Engineer: The target is the HTH-type transcriptional repressor NsrR from Bacillota: MLITRETDYALRILRALAPGSCLTVGEIAEKESLPHKFTYKIMKKLEKAGIIRIIRGVNGGCQLDTDLHGVSLYDLVNAVEANARLAACMTADYQCEWRDKNGSPCNVHGQLAKVQLAIDREFRSRSLYWVLFGD

The starting antibody Fv, with its heavy chain (HC) and light chain (LC) each numbered sequentially, is: VH: EVQLVQSGAEVKKPGSSVKVSCKASGGSSHYYVDSWVRQAPGQGLEWMGVITSRRGRTNYAQKFQGRVTITADESTSTAYMELSSLRSEDTAVYYCARLVFEPGSATPKTYWGQGTLVTVSS VL: NFMLTQPHSVSESPGKTVTISCTRSSGSYFSLRIQWYQQRPGSAPTTVIYDNDKRMSGVPDRFSGSIDSSSNSASLTISGLKTEDEADYYCQSTYGPRRVLVFGGGTKLTVL

The two are predicted to dock like this:
């Protein structure tokens, strides 16, 4: 799947944090109507990517560690999705039995690669701020 | 379009500090990141650090950590880079560069200042 | 962090086409985003290409940029070479949301 609920939930978490507040997992999950377990899971991925920081302790929480005007949808998708490719043959370690037998370029792979490049370009074009709030 | 004008050339003694200013004019007031880059004689471009607009977050290259301080005064549209404990190898042209994010876009455009020559000699 | 590698120099005759390469070292998980800078002798750098293939305002159509994600590389192509194109050219990318800037070593273009 190119985009899953992981991206949707990540966008909602960032929407809650956009005013600049430091919010707990529970506050984010309630504000955006998210499952508590998924909220924390996705927060860890966002922290690993450097988009948010998580502050431990009784007065801790989560807040933005970057500006959403400078982060693209492409950056978010690659931070939270296990596989953001259109088809299996778009992955680096794919073994194509047809190409192995025929010893020639696969036209289907070539056409799907063009589509993947167009998707990647579109994902890079917009900031997360624009995705959440428009211009 | 953004125009960046830097302070004039300086001659400094080893062990002293220098503070270079970079005043911005023109362009829109959208999100930006100010970067500082230096170029020693005959050498390439070397990144020193950045400061973000709005949040004022700094990030410095490891080589300059502890010697560089980057600040900004948004009321005067001016960024500053201060380098302390100067050595002869700090002789270089110092550039400010502003990465501007157009509305709705995550793809910045970079605008460059004219450069400030800092010469460190005894 | 990663490194950006450029050829030290390239040369070509007026009217011809030159391509300057910029190869990113392996190990980066961020999308490749390259800006290209032109620096004429004694001058500050100026941006000619941003976001891999977009020209800055006022840059002639004969300047073009491209990327090849499979080889983790970018190229600046200058067609119809003019003597005024003689300059140093730098590729630059940003590492991570914390805005670490990475520069290539630069390529000296000579127009013979």
């Amino acid at each position: 799947m190119l985009i899953t609920r992981e991206t949707d939930y990540a966008l909602r978490i960032l929407r809650a944090l956009a005013p600049g507040s430091c919010l707990t997992v529970g506050e984010i999950a309630e504000k955006e109507s998210l499952p508590h377990k998924f909220t924390y899971k996705i927060m860890k991925k966002l922290e690993k990517a450097g988009i948010i920081r998580i502050i431990r302790g009784v007065n801790g929480g989560c807040q933005l560690d970057t500006d959403l005007h400078g982060v693209s949808l492409y950056d978010l998708v690659n931070a939270v999705e296990a596989n953001a490719r259109l088809a299996a043959c778009m992955t680096a370690d794919y073994q194509c039995e047809w190409r192995d037998k025929n010893g020639s370029p696969c036209n289907v792979h070539g056409q799907l690669a063009k589509v993947q490049l167009a998707i990647d370009r579109e994902f890079r074009s917009r900031s997360l701020y624009w995705v959440l709030f428009g211009d | 379009e953004v125009q960046l004008v830097q302070s004039g050339a300086e001659v400094k003694k080893p062990g002293s500090s220098v503070k270079v200013s970079c005043k911005a004019s023109g362009g829109s007031s959208h999100y930006y990141v100010d970067s500082w880059v230096r170029q020693a004689p005959g050498q390439g471009l070397e990144w020193m650090g950045v400061i973000t607009s709005r949040r004022g977050r700094t990030n410095y290259a490891q080589k300059f950590q502890g010697r560089v301080t980057i600040t900004a005064d948004e009321s005067t549209s001016t960024a500053y880079m201060e380098l302390s404990s100067l050595r002869s190898e700090d002789t270089a042209v110092y550039y400010c560069a502003r990465l501007v994010f157009e509305p709705g876009s995550a793809t910045p455009k970079t605008y460059w200042g004219q450069g400030t020559l800092v010469t460190v000699s005894s | 962090n990663f490194m950006l590698t450029q050829p030290h120099s390239v040369s070509e005759s007026p009217g011809k086409t030159v391509t300057i390469s910029c190869t990113r070292s392996s190990g980066s998980y961020f999308s490749l985003r390259i800006q290209w800078y032109q620096q004429r002798p004694g001058s500050a750098p100026t941006t000619v290409i941003y976001d891999n293939d977009k020209r800055m305002s006022g840059v002639p159509d004969r300047f073009s940029g491209s990327i090849d994600s499979s080889s983790n590389s970018a190229s600046l192509t200058i067609s119809g070479l003019k003597t005024e194109d003689e300059a140093d050219y730098y590729c630059q990318s940003t590492y991570g949301p914390r805005r670490v800037l990475v520069f290539g070593g630069g390529t000296k273009l000579t127009v013979l």

Analyst: All structures and binding effects here are computed, not measured.

Engineer: LC D53, in CDR-L2, only grazes target R121. Does LC D53->W do anything to binding at all?

Analyst: Not really, it's predicted to be neutral. The tryptophan rests against target R121, and LC L32 gains a backbone hydrogen bond with target R124, but these seem to add little. The starting design remains the current lead.

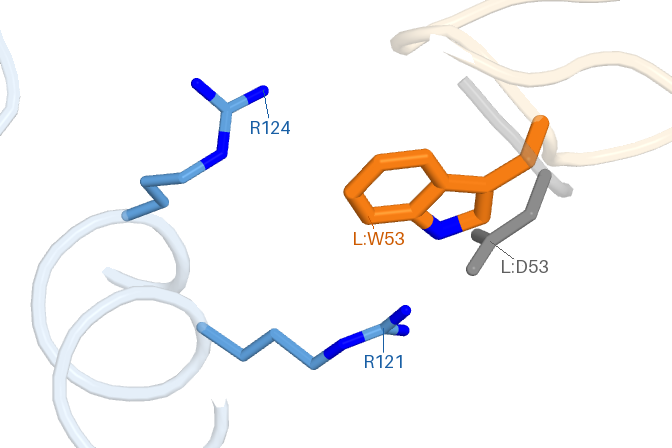
LC D53->W, with the old side chain in gray, the new one in orange, and target R121 and R124 in blue. In every panel, a dashed line is a polar contact in that particular model; some don't hold up in repeat predictions, and the text doesn't count them.

Engineer: LC R33, in CDR-L1, brushes target S72, D75 and R124. Suppose LC R33->T is introduced. What happens to binding?

Analyst: It is predicted to improve greatly, and this mutant becomes the current lead. Threonine itself only skims target R124. However, LC Y29 gains a hydrogen bond to target R85 and packing against R85 and Q116, while LC S31 leaves target Y74. Removing a long, positive side chain near target R124 may let the loop settle into a better position.

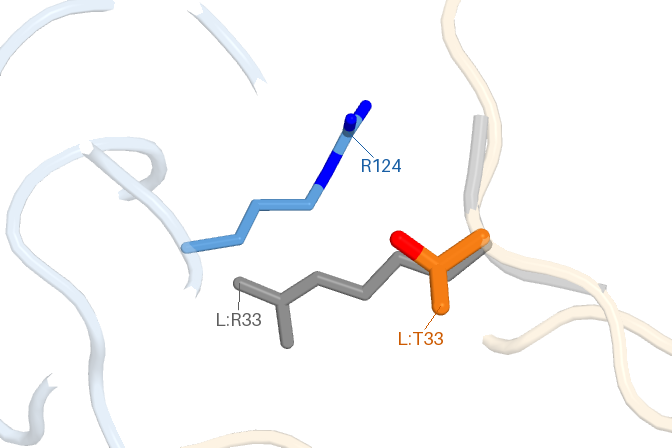
LC R33->T beside target R124, with the old binder laid onto the new pose.

Engineer: LC Y29 now hydrogen-bonds to target R85 and D120 and lies against R85, M90 and Q116. How does LC Y29->I look?

Analyst: Poor; modelled binding deteriorates, so tyrosine stays. Isoleucine makes no steady target contact, probably because it lacks the ring's reach and the hydroxyl. The salt bridge from HC R54 to target D67 also goes, as do backbone hydrogen bonds linking LC S31 to target R124 and LC D51 to target R121.

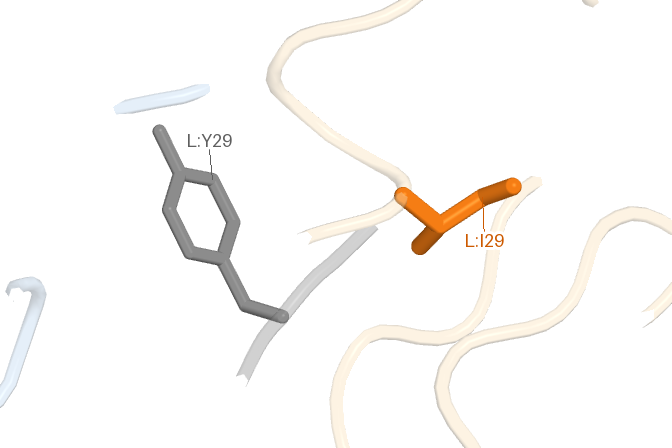
LC Y29->I, with the old binder laid onto the new pose.

Engineer: HC R54, in CDR-H2, has that salt bridge to target D67 and a hydrogen bond to target H69. Does HC R54->Y affect binding?

Analyst: Not appreciably in the predictions, and the current lead stands. Tyrosine spreads across target L64, D65, T66 and D67, and that packing may offset the lost polar bonds.

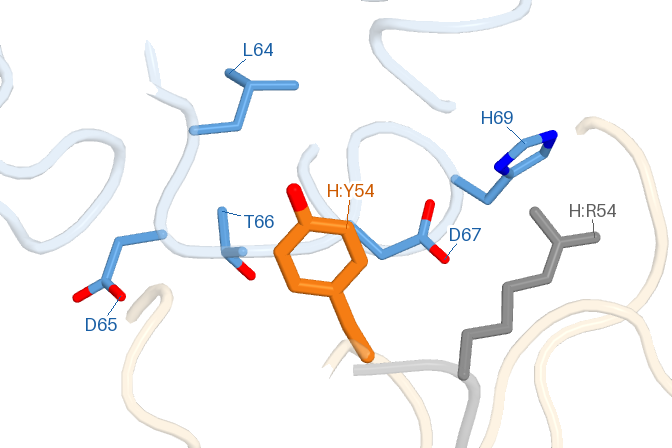
HC R54->Y with target L64, D65, T66, D67 and H69.

Engineer: LC R99, in CDR-L3, hydrogen-bonds to the backbone of target G70. What would happen with LC R99->Y?

Analyst: Binding is expected to improve, so this edit joins LC R33->T in the current lead. Tyrosine keeps the hydrogen bond and also lies against target G70, while HC R55 gains contact with target D65. Glycine leaves its backbone accessible, which plausibly suits a flat ring with a polar tip.

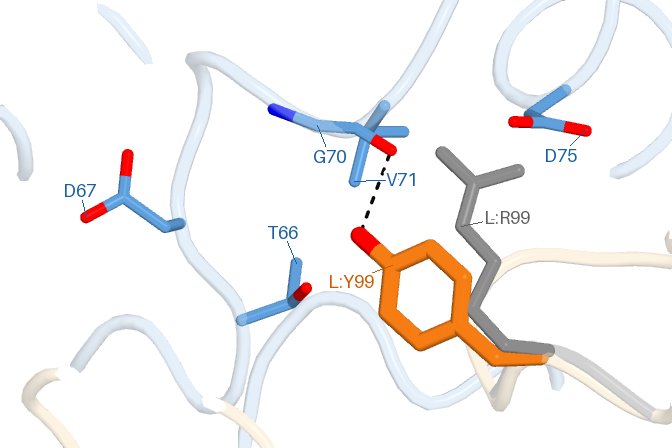
LC R99->Y with target T66, D67, G70, V71 and D75.

Engineer: HC R55, in CDR-H2, rests on target D65 and T66, hydrogen-bonds to the T66 backbone and forms a salt bridge with target D67. How does HC R55->I look?

Analyst: Unremarkable, with predicted binding about the same, so arginine stays. Isoleucine loses the polar bonds but still sits against target D65 and T66, suggesting that packing is much of this position's job.

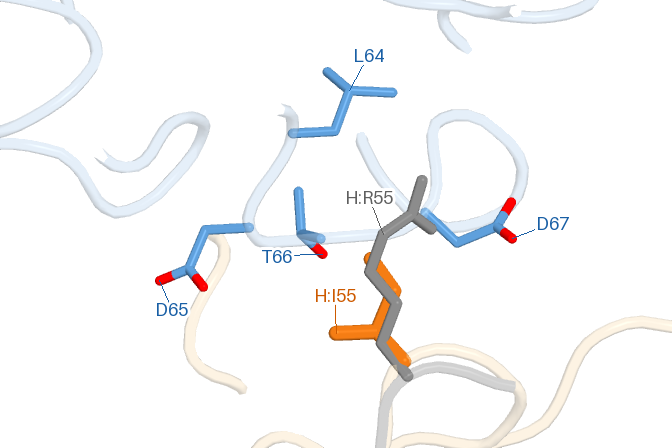
HC R55->I with target L64, D65, T66 and D67.

Engineer: HC T107, in CDR-H3, makes only glancing contact with target R124 and S125. Does HC T107->V change anything?

Analyst: No, it's computed to be neutral and isn't kept. Valine has a similar shape and the same faint contacts, so the hydroxyl appears dispensable. A salt bridge forms between LC D51 and target R121, without evident benefit.

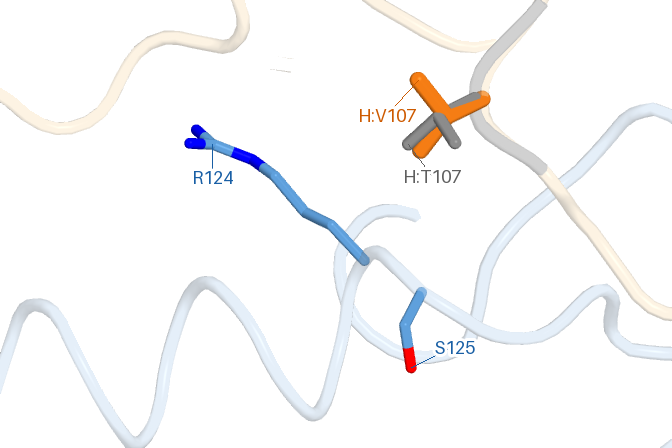
HC T107->V with target R124 and S125.

Engineer: LC L32, in CDR-L1, just reaches target R124. Suppose LC L32->E goes in. What follows?

Analyst: Little change in predicted binding, and the current lead holds. Glutamate forms a salt bridge with target R124, LC S31 meets target D120, and LC P97 meets target A49. The cost of drawing charged groups out of water may cancel what the pairing offers.

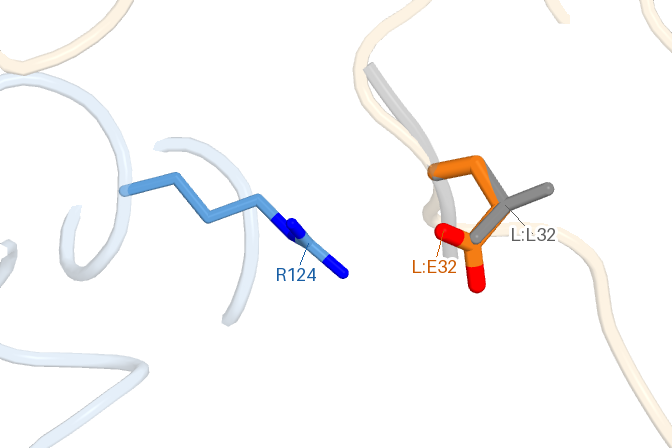
LC L32->E with target R124.

Engineer: LC Y99 lies against target G70 and hydrogen-bonds to its backbone. How does LC Y99->W look?

Analyst: Very poor; modelled binding falls sharply, and tyrosine is retained. Tryptophan still covers target G70 but loses the hydrogen bond. HC R55 also loses its packing against target D65, and the hydrogen bonds from LC S28 to target M90 and LC Y29 to target R85 disappear. The larger ring may shift the binder enough to disturb other loops.

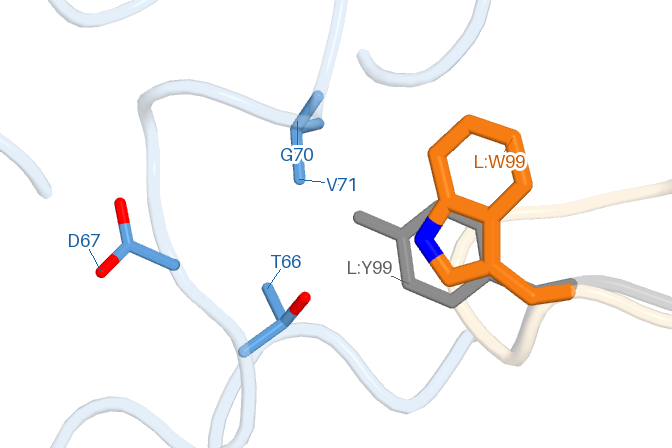
LC Y99->W with target T66, D67, G70 and V71.

Engineer: HC S105, in CDR-H3, lightly touches target H69, S125 and S127. Does HC S105->E do anything to binding?

Analyst: Not really, the prediction is neutral, so serine stays. Glutamate has the same marginal contacts and apparently finds no partner for its charge.

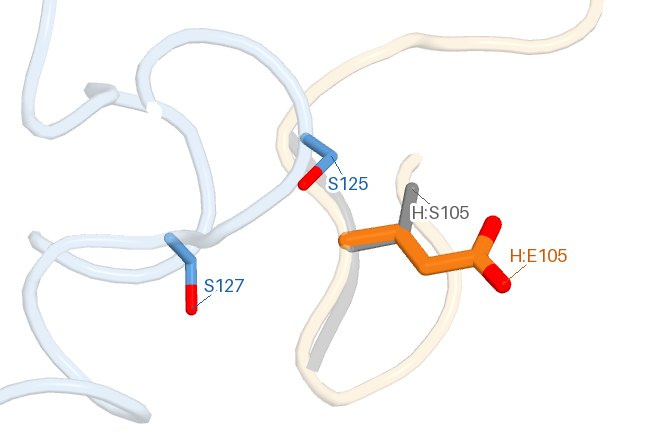
HC S105->E with target S125 and S127.

Engineer: Back at HC R55, arginine lies along target D65 and T66 and bonds to T66 and D67. What would HC R55->N do?

Analyst: It is expected to weaken binding and is set aside. Asparagine only grazes those residues, though LC P97 gains contact with target V71. Since isoleucine also gives up the polar bonds yet is tolerated, the likely problem is that this short, polar side chain loses the packing too.

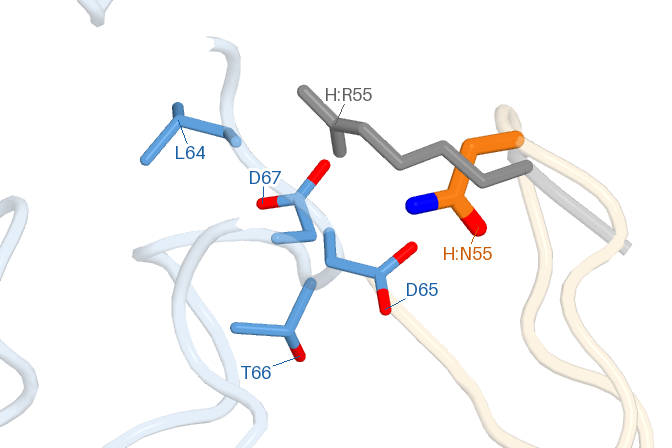
HC R55->N with target L64, D65, T66 and D67.

Engineer: And how does HC S105->A look, where the serine skims target H69, S125 and S127?

Analyst: Unremarkable, with computed binding essentially unchanged and the same current lead. Alanine touches those residues just as lightly. With serine, glutamate and alanine all comparable, this side chain probably contributes little.

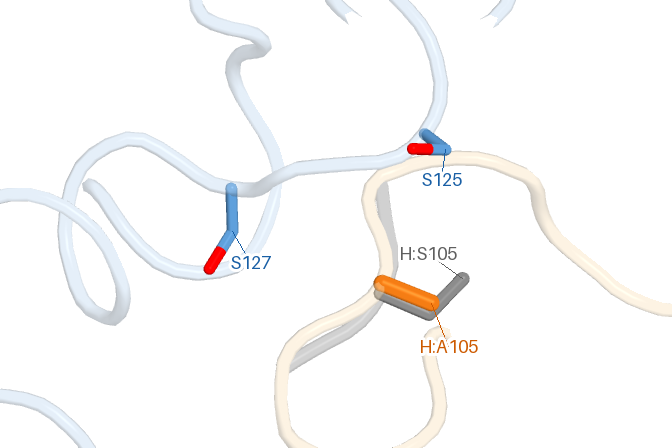
HC S105->A with target S125 and S127.

Engineer: Returning to LC Y99, with its packing and hydrogen bond at target G70, does LC Y99->Q affect binding?

Analyst: Yes, it's predicted to weaken it, so tyrosine stays. Glutamine keeps the hydrogen bond but loses the packing. HC R55 also slips off target D65, while LC P97 picks up target V71. Of the residues tried here, only tyrosine both bonds to and covers target G70 once LC T33 is present, which may explain its advantage.

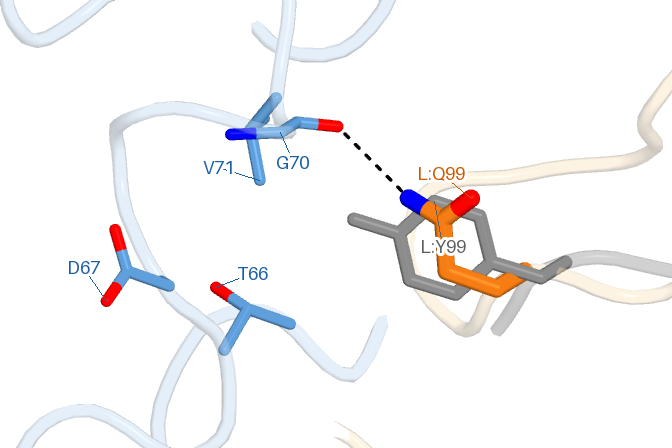
LC Y99->Q with target T66, D67, G70 and V71.

Engineer: HC R57, in CDR-H2, rests against target D65 and forms a salt bridge with it, but also sits near the like charge of target R53. Suppose HC R57->L is introduced. What happens?

Analyst: Predicted binding weakens greatly, and the edit is dropped. Leucine contacts target D65 and T66 but cannot form the salt bridge. HC R54 loses its own bridge to target D67, and HC R55 its packing against D65 and T66. New contacts from LC S31 to target Y74 and LC P97 to target T66 and V71 don't compensate. The arginine seems to anchor the loop, outweighing any repulsion.

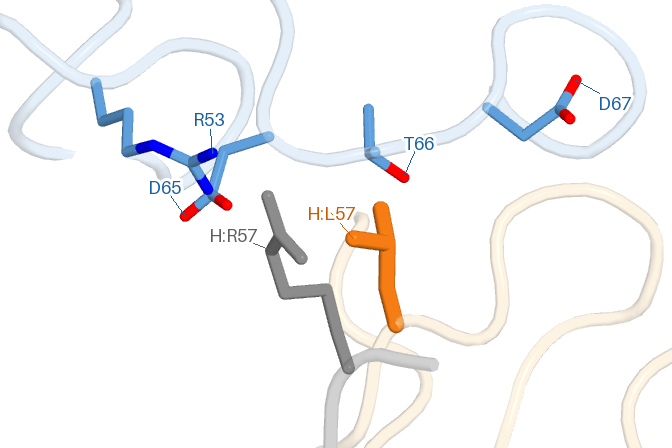
HC R57->L with target R53, D65, T66 and D67.

Engineer: HC F101, in CDR-H3, sits against target G70. How does HC F101->L look?

Analyst: Poor; computed binding declines, so phenylalanine stays. Leucine merely brushes target H69 and G70. HC R55 loses its packing at target D65 and its bridge to D67, although LC P97 reaches target V71. A flat ring probably covers the glycine better than a branched side chain can.

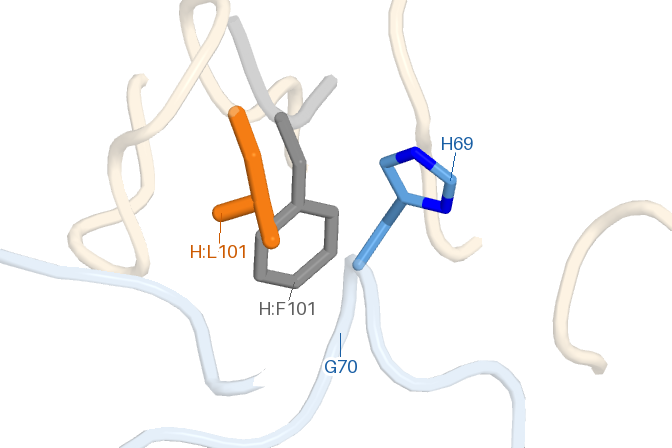
HC F101->L with target H69 and G70.

Engineer: HC Y31, in CDR-H1, lies across target D67, H69 and G70. Does HC Y31->K make a difference?

Analyst: Yes, predicted binding is much weaker, and the current lead stands. Lysine retains only the contact with target H69. HC R54 loses its bridge to target D67, and HC R55 its packing at target D65 and hydrogen bond to T66. LC P97 gains contacts with target A49, T66 and V71, to no avail. The broad ring likely helps seat the HC on this target loop in a way that flexible lysine cannot.

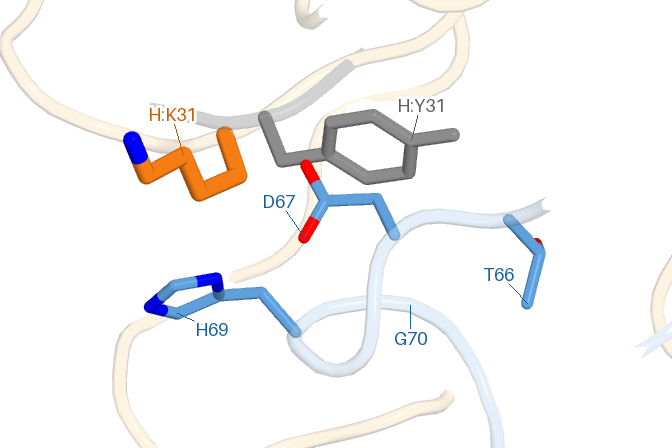
HC Y31->K with target T66, D67, H69 and G70.

Engineer: HC G104, in CDR-H3, shares a backbone-to-backbone hydrogen bond with target S127. What would happen with HC G104->D?

Analyst: Little change in binding is expected, so glycine stays. Aspartate trades that bond for a salt bridge with target R126 and packing against W130. HC R55 also meets target L64, and LC Y99 hydrogen-bonds to target T66. The gains and the loss appear to balance.

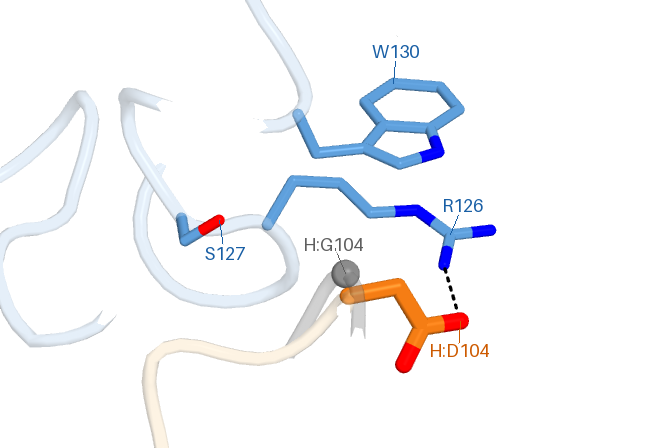
HC G104->D with target R126, S127 and W130.

Engineer: Which design comes out best overall?

Analyst: The one carrying LC R33->T and LC R99->Y. It is predicted to bind far better than the start, and its interface is modelled with confidence: VH: EVQLVQSGAEVKKPGSSVKVSCKASGGSSHYYVDSWVRQAPGQGLEWMGVITSRRGRTNYAQKFQGRVTITADESTSTAYMELSSLRSEDTAVYYCARLVFEPGSATPKTYWGQGTLVTVSS VL: NFMLTQPHSVSESPGKTVTISCTRSSGSYFSLTIQWYQQRPGSAPTTVIYDNDKRMSGVPDRFSGSIDSSSNSASLTISGLKTEDEADYYCQSTYGPRYVLVFGGGTKLTVL

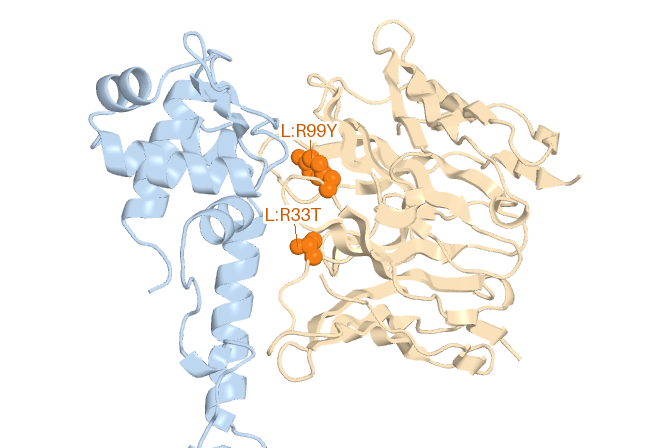
The whole final complex, with the target in pale blue, the binder in pale orange, and LC T33 and LC Y99 as orange spheres.

Engineer: So what does this target want from a binder?

Analyst: The predictions favor aromatic rings around the target loop from D67 to G70: tyrosine at HC 31, phenylalanine at HC 101 and tyrosine at LC 99, which also bonds to the loop's backbone. Next to these, they favor arginine at HC 57 to pair with target D65, and arginine or isoleucine at HC 55 to lie against target D65 and T66. In CDR-L1, they favor a small residue such as threonine at LC 33, with tyrosine at LC 29 reaching target R85, M90, Q116 and D120.

They argue against arginine at LC 33, asparagine at HC 55, leucine at HC 57, non-aromatic replacements for those rings, and enlarging LC 99 to tryptophan. HC 54, 104, 105 and 107 and LC 32 and 53 tolerate the edits tried, but an extra salt bridge or packing contact there is no assurance of better predicted binding.